# Nanobody substitutions against a putative RNA-directed DNA polymerase

The target is a putative RNA-directed DNA polymerase from the 50 kb inversion clade, possibly just one domain of it.

Target sequence: MSKFDIEKFDGKISFSIWRVQMRVVLIQSRLKKVLDGKSKKPTSMTDDQWDELDEKTLSSIQLCLSNEVLLEVANKETVAALWLKLETLYMT

Starting nanobody, numbered sequentially along the chain: QVQLQESGGGLVQAGGSLRVSCAASGRISSLFVTAWFRQAPGKEREFLAAMFRNGRTHYGDSVRGRFTISRDYAKNSVDLQLDGLRPEDTAVYYCAASLINLLEFPEEYFHYWGQGTQVTVSS

Here is the predicted structure of the unmutated complex.
Amino acid sequence: MSKFDIEKFDGKISFSIWRVQMRVVLIQSRLKKVLDGKSKKPTSMTDDQWDELDEKTLSSIQLCLSNEVLLEVANKETVAALWLKLETLYMT
Amino acid sequence: QVQLQESGGGLVQAGGSLRVSCAASGRISSLFVTAWFRQAPGKEREFLAAMFRNGRTHYGDSVRGRFTISRDYAKNSVDLQLDGLRPEDTAVYYCAASLINLLEFPEEYFHYWGQGTQVTVSS
Repeated sequence: MSKFDIEKFDGKISFSIWRVQMRVVLIQSRLKKVLDGKSKKPTSMTDDQWDELDEKTLSSIQLCLSNEVLLEVANKETVAALWLKLETLYMT
Repeated sequence: QVQLQESGGGLVQAGGSLRVSCAASGRISSLFVTAWFRQAPGKEREFLAAMFRNGRTHYGDSVRGRFTISRDYAKNSVDLQLDGLRPEDTAVYYCAASLINLLEFPEEYFHYWGQGTQVTVSS
């Protein structure tokens, strides 16, 4: 499954619920480590392989965000940076 | 918001060349992908080429080798060089941009569109 089947986060629905759903999908796809950033890159993986994984994961998460939310995180070029910004904006 | 404006279309003889340009204004730092599409009369919009924020490019299968996408940093534009033009290349050429770092280029993934520029290739 190349596209995640979850409700788009639009800044209006519960971020805490959406966040759990997104994390479950990423865990099931073995992508949770990308949320935690490059410090979690396995030593057997090259930087180029990590960057490719990060780019693919970034695209997948962005497809689960509304246009309004995309604009708030537009300058984030890694999954970890995007995720931190979402948490900063919407968690609390 | 982002505004896209195409220019450089026109009438050209078969075998000729044209360069179409896409100028972007507004919050352009938000864009991950700028792409060219075209639409011939009675046909669906067709993906031609994409330029990524990091300078990567991607070409549609039908135009590989004849069309070249590039960024003009002086004009702040994304250009498409159209070489070896044939009458079948007659279409409106559209610039599009996405807020997403796309892996696939269906037209519904693009958030902003220009009005298009007509390219007409005579035999």

Every structure and binding outcome here is a computed prediction, with no laboratory measurement behind it.

## 1. Ile100 to Met

The binder's Ile100, in CDR3, rests against target Gln62, Leu63 and Leu70. Is Ile100 to Met predicted to weaken binding?

No, binding looks unaffected, so the starting design remains the running best. Methionine reaches the same three residues, suggesting that another aliphatic chain can fill this spot. Elsewhere, binder Phe32 settles against target Ala74 and binder Asn101 hydrogen-bonds to target Glu55, without net benefit.

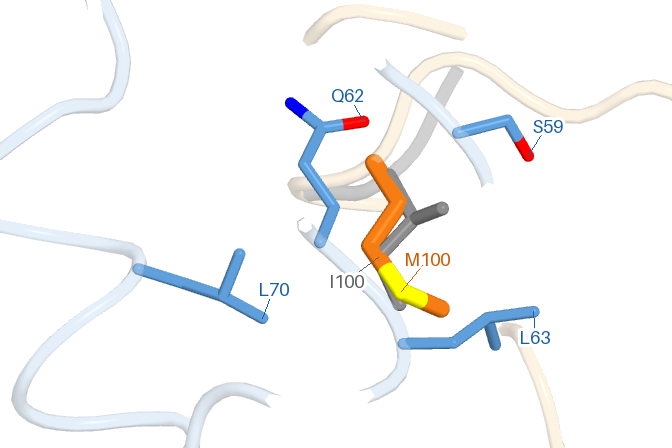
Ile100 to Met, with the old side chain in gray, the new one in orange, and target Ser59, Gln62, Leu63 and Leu70 in blue. The close-ups each come from a single predicted structure, whose polar contacts are dashed; the description keeps to bonds found in a majority of the models.

## 2. Tyr112 to Ser

The binder's Tyr112, in CDR3, only grazes target Leu71. Is Tyr112 to Ser predicted to improve on the running best?

No, it is a step backward, and the binder has no reliable placement. So light a contact hardly explains this; the ring may help support CDR3.

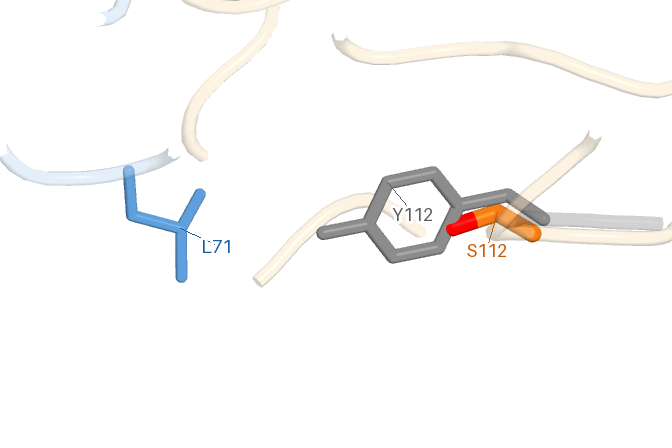
Tyr112 to Ser beside target Leu71.

## 3. Arg56 to Asn

In CDR2, the binder's Arg56 forms a salt bridge with target Glu55. Will Arg56 to Asn let the binder engage more strongly?

No, less strongly, by prediction, and the docking becomes uncertain. Short, neutral asparagine probably cannot replace the charge pairing.

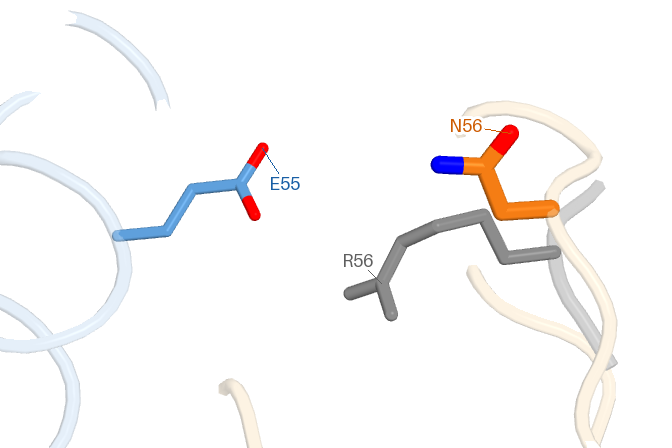
Arg56 to Asn beside target Glu55.

## 4. Phe32 to Ala

The binder's Phe32, in CDR1, brushes target Leu58, Gln62, Ala74 and Lys76. Does Phe32 to Ala tend to improve or spoil predicted binding?

It tends to spoil it, leaving no dependable model of the complex. Even a loosely fitting ring may fill space that a methyl group leaves empty.

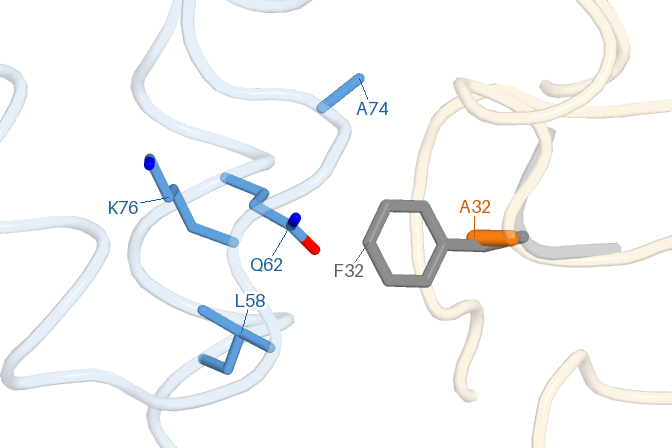
Phe32 to Ala among target Leu58, Gln62, Ala74 and Lys76.

## 5. Ile100 to Pro

Would Ile100 to Pro likely compromise the binder's hold, given isoleucine's contacts with target Gln62, Leu63 and Leu70?

Yes, the predicted hold weakens and its geometry is unclear. Proline offers less reach and constrains the backbone, which could disturb the hydrogen bonds from the neighboring binder Asn101 backbone to target Ser59 and Gln62.

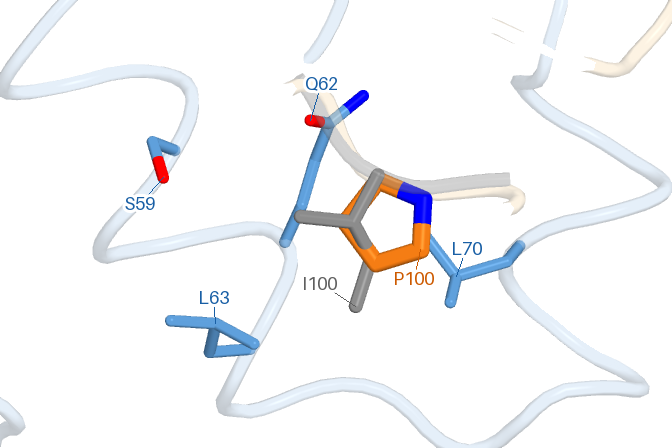
Ile100 to Pro near target Ser59, Gln62, Leu63 and Leu70.

## 6. Phe32 to Ile

What is the predicted outcome of Phe32 to Ile, replacing the binder ring that skims target Leu58, Gln62, Ala74 and Lys76?

A reduction in binding, with no convincing docked arrangement. Hydrophobicity alone seems insufficient, perhaps because isoleucine lacks the ring's broad face.

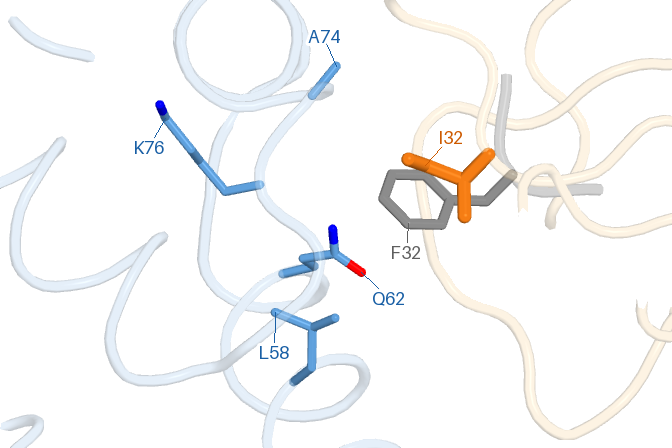
Phe32 to Ile among target Leu58, Gln62, Ala74 and Lys76.

## 7. Leu103 to Ile

The binder's Leu103, in CDR3, lies against target Lys56 and Ser59. Is Leu103 to Ile predicted to weaken binding?

No, binding looks unchanged, and the substitution is not kept. Isoleucine meets target Met1 instead, whose backbone also hydrogen-bonds to binder Glu104. Binder Arg27 and Phe32 gain contact with target Leu71 and Ala74, respectively. The gains and losses may simply cancel.

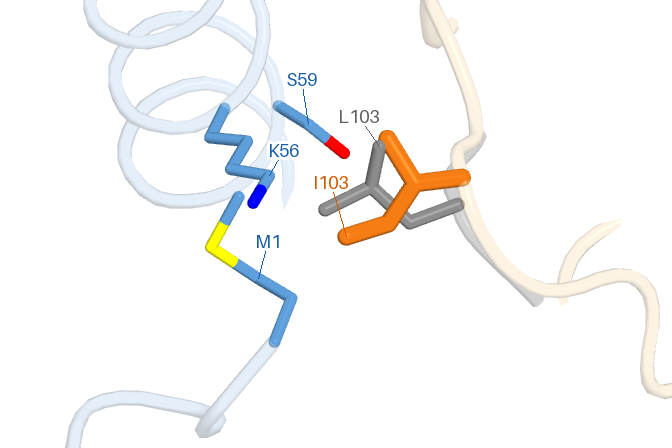
Leu103 to Ile near target Met1, Lys56 and Ser59.

## 8. His111 to Arg

The binder's His111, in CDR3, hydrogen-bonds to target Asn67. Is His111 to Arg predicted to beat the running best?

No, it falls behind, and the binder's position is uncertain. Arginine can donate hydrogen bonds, but its length and charge may suit this site poorly.

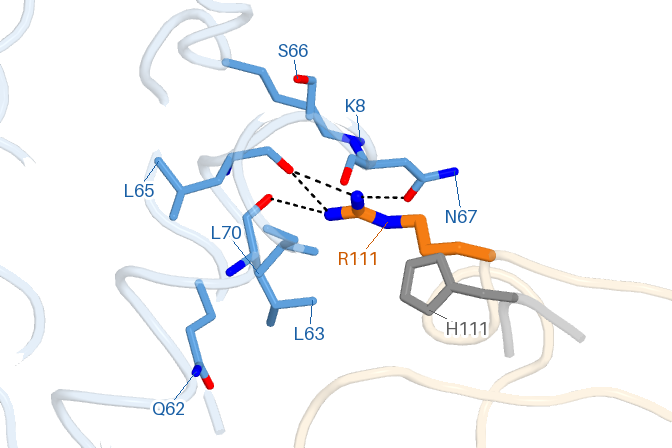
His111 to Arg near target Gln62, Leu63, Asn67 and Leu70.

## 9. Tyr109 to Gly

The binder's Tyr109, in CDR3, leans on target Leu63. Will Tyr109 to Gly make the binder engage more strongly?

No, engagement is predicted to be weaker, without a well-defined fit. Glycine likely uncovers the leucine and may also loosen the loop.

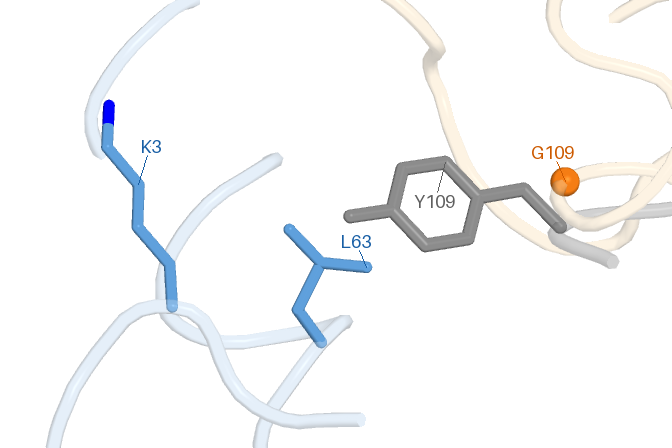
Tyr109 to Gly near target Lys3 and Leu63.

## 10. Phe32 to Gln

The binder's Phe32 makes glancing contact with target Leu58, Gln62, Ala74 and Lys76. Does Phe32 to Gln help or harm predicted binding?

It tends to harm it, and no trustworthy arrangement emerges. A flexible polar amide is probably a poor substitute for a ring beside leucine and alanine.

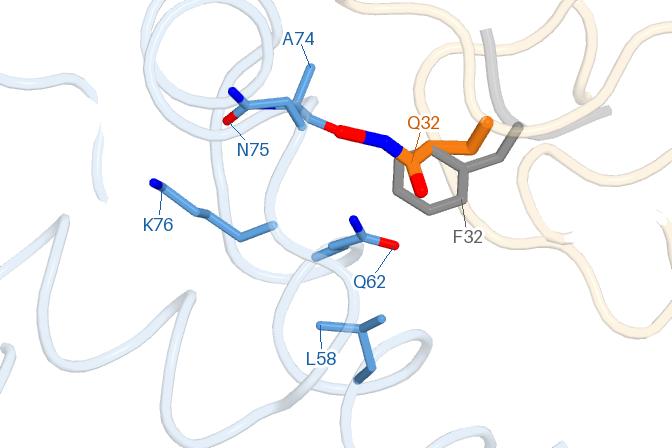
Phe32 to Gln among target Leu58, Gln62, Ala74, Asn75 and Lys76.

## 11. Phe32 to Trp

Would Phe32 to Trp likely compromise the binder's hold, where phenylalanine sits loosely by target Leu58, Gln62, Ala74 and Lys76?

Unlikely; the predicted hold tightens greatly, and this design becomes the running best. Tryptophan presses against target Leu58 and Glu77. Binder Arg27 and Leu99 gain contact with target Leu71 and Asn67, respectively, and binder Asn101 hydrogen-bonds to target Glu55. The larger ring plausibly fills a space that phenylalanine only partly occupies.

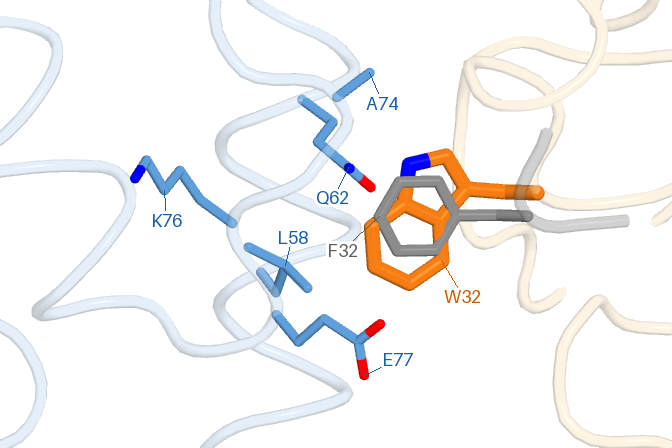
Phe32 to Trp among target Leu58, Gln62, Ala74, Lys76 and Glu77.

## 12. Asn54 to Arg

The binder's Asn54, in CDR2, has no lasting contact with the target. What is the predicted outcome of Asn54 to Arg?

No meaningful shift, so asparagine stays. Arginine forms a salt bridge with target Glu77, but binder Arg53 already pairs with that residue, and a second partner may add little.

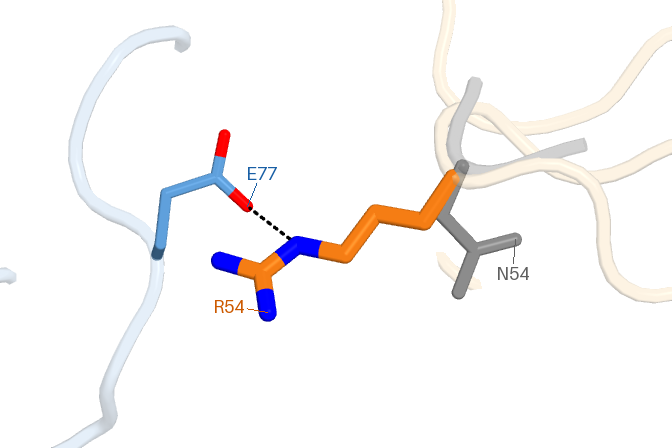
Asn54 to Arg beside target Glu77.

## 13. His111 to Asn

In the running best, binder His111 both hydrogen-bonds to and rests against target Asn67. Is His111 to Asn predicted to weaken binding?

No, it strengthens it, and Asn111 joins Trp32 in the running best. Asparagine makes the same contacts, so they do not explain the gain. A compact, neutral amide may fit more comfortably than histidine or arginine.

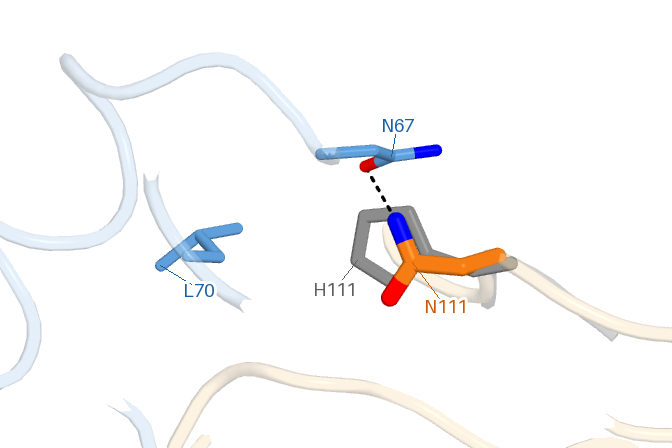
His111 to Asn near target Asn67 and Leu70.

## 14. Trp32 to Leu

The binder's Trp32 now lies against target Leu58 and Glu77 and hydrogen-bonds to the backbone of target Ala74. Is Trp32 to Leu predicted to be an improvement?

No, it is a large step backward, with no credible docking. Leucine has neither the ring's area nor its NH donor. Together with alanine, isoleucine and glutamine, it suggests that this site needs a large aromatic.

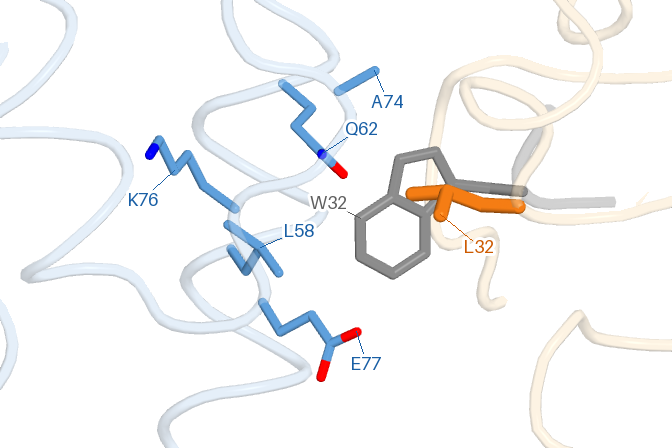
Trp32 to Leu among target Leu58, Gln62, Ala74, Lys76 and Glu77.

## 15. Ile100 to Tyr

The binder's Ile100 still nestles against target Gln62, Leu63 and Leu70. Will Ile100 to Tyr let the binder engage more strongly?

No, far less strongly, according to the prediction, and the complex is poorly defined. A site that accepts flexible methionine may lack room for a rigid ring with a polar tip.

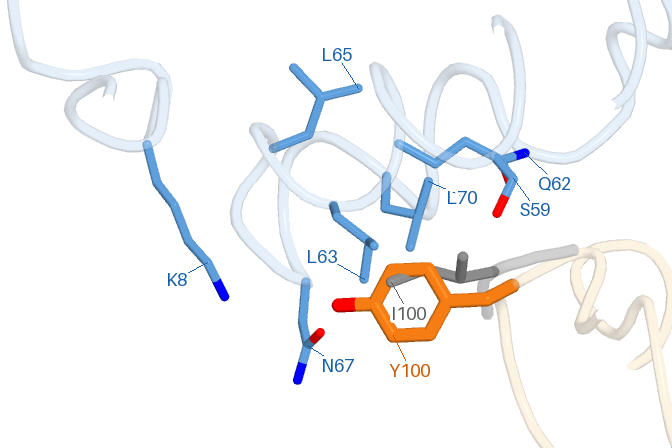
Ile100 to Tyr near target Ser59, Gln62, Leu63 and Leu70.

## 16. Leu103 to Glu

The binder's Leu103 contacts target Lys56 and Ser59. Does Leu103 to Glu tend to improve or spoil predicted binding?

It tends to spoil it badly. Glutamate merely brushes target Lys56, forming no salt bridge despite their opposite charges. Since isoleucine is tolerated, nonpolar surface seems to matter more here than charge pairing.

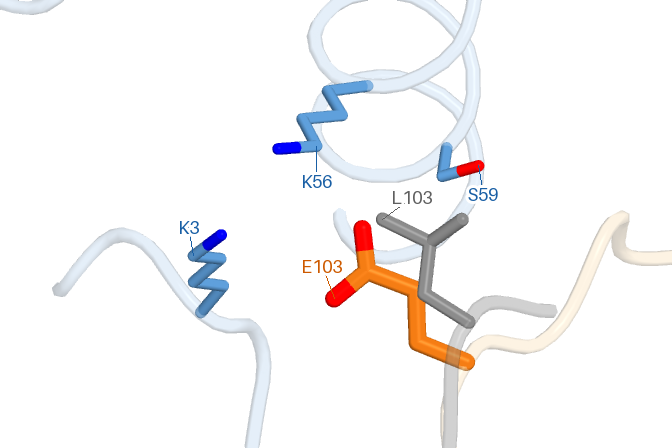
Leu103 to Glu near target Lys3, Lys56 and Ser59.

## 17. Ser30 to Val

The binder's Ser30, in CDR1, lightly touches target Leu71 and Ala74. Would Ser30 to Val likely compromise the hold?

Unlikely; the hold is predicted to tighten, and Val30 enters the running best. Valine sits snugly against both residues, probably because its methyl groups suit this nonpolar patch better than a hydroxyl does. Binder Trp32 gains contact with target Lys76, while binder Asn111 loses its packing against target Asn67 but keeps the hydrogen bond.

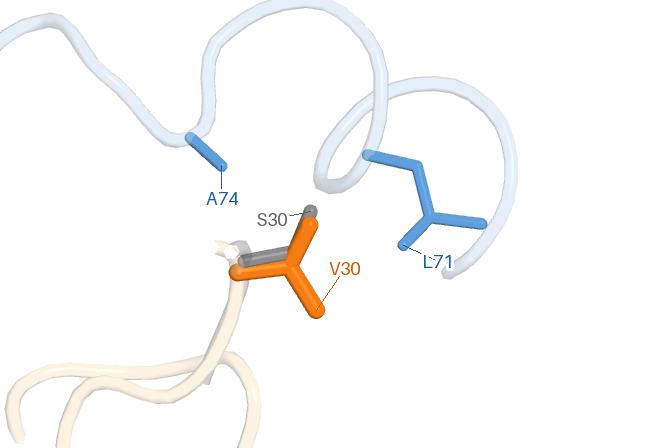
Ser30 to Val beside target Leu71 and Ala74.

## 18. Glu107 to Val

The binder's Glu107, in CDR3, makes no consistent target contact. What is the predicted outcome of Glu107 to Val?

No appreciable shift, so glutamate stays. Valine also fails to engage the target, which probably explains why losing the charge matters so little.

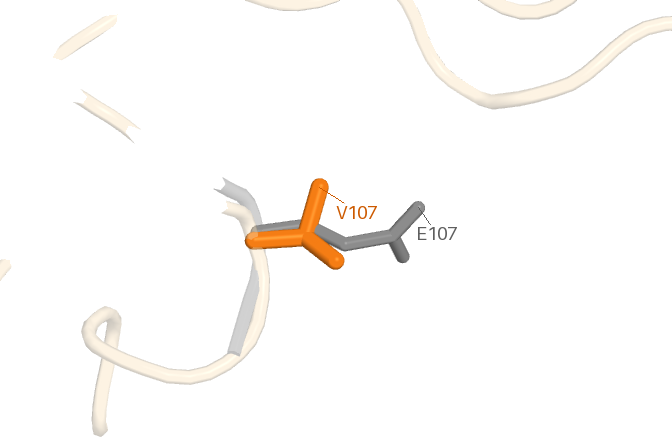
Glu107 to Val, with no target residue close enough to draw.

## 19. Asn101 to Asp

The binder's Asn101, in CDR3, hydrogen-bonds to target Glu55 and, through its backbone, to target Ser59 and Gln62. Is Asn101 to Asp predicted to weaken binding?

Yes, severely, and the binder can no longer be placed with assurance. Aspartate has a similar shape, but it trades a hydrogen-bond donor for a negative charge that likely repels target Glu55.

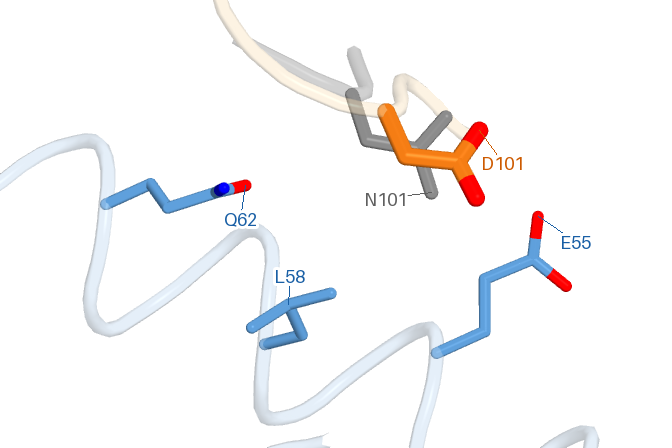
Asn101 to Asp near target Glu55, Leu58 and Gln62.

## What the predictions favor

The best design overall carries Ser30 to Val, Phe32 to Trp and His111 to Asn. It is predicted to bind far better than the starting nanobody, with a confidently modelled interface.

Final sequence: QVQLQESGGGLVQAGGSLRVSCAASGRISVLWVTAWFRQAPGKEREFLAAMFRNGRTHYGDSVRGRFTISRDYAKNSVDLQLDGLRPEDTAVYYCAASLINLLEFPEEYFNYWGQGTQVTVSS

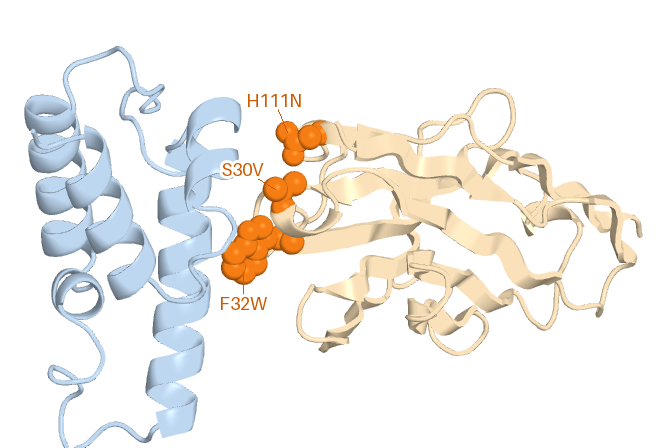
The final complex, with the target in pale blue, the binder in pale orange, and side chains that differ from the start as orange spheres.

The predictions favor a large aromatic at binder position 32, ideally tryptophan, against target Leu58, Lys76 and Glu77, with valine at binder position 30 covering target Leu71 and Ala74. In CDR3, they favor aliphatic residues at 100 and 103 and retaining both Tyr109, over target Leu63, and Tyr112. Binder Leu99, never varied, adds contact with target Asn67, Leu70 and Leu71.

The favored polar partners are binder Arg56 and Asn101 for target Glu55, and binder Asn111 for target Asn67. Binder Arg53, also never varied, pairs with target Glu77 and hydrogen-bonds to the target's Ala74 backbone.

The predictions argue against nonaromatic residues at binder position 32, proline or tyrosine at 100, negative charge at 101 or 103, arginine at 111, and trimming away Arg56, Tyr109 or Tyr112. An extra salt bridge from position 54 or a valine at 107 brings no predicted gain.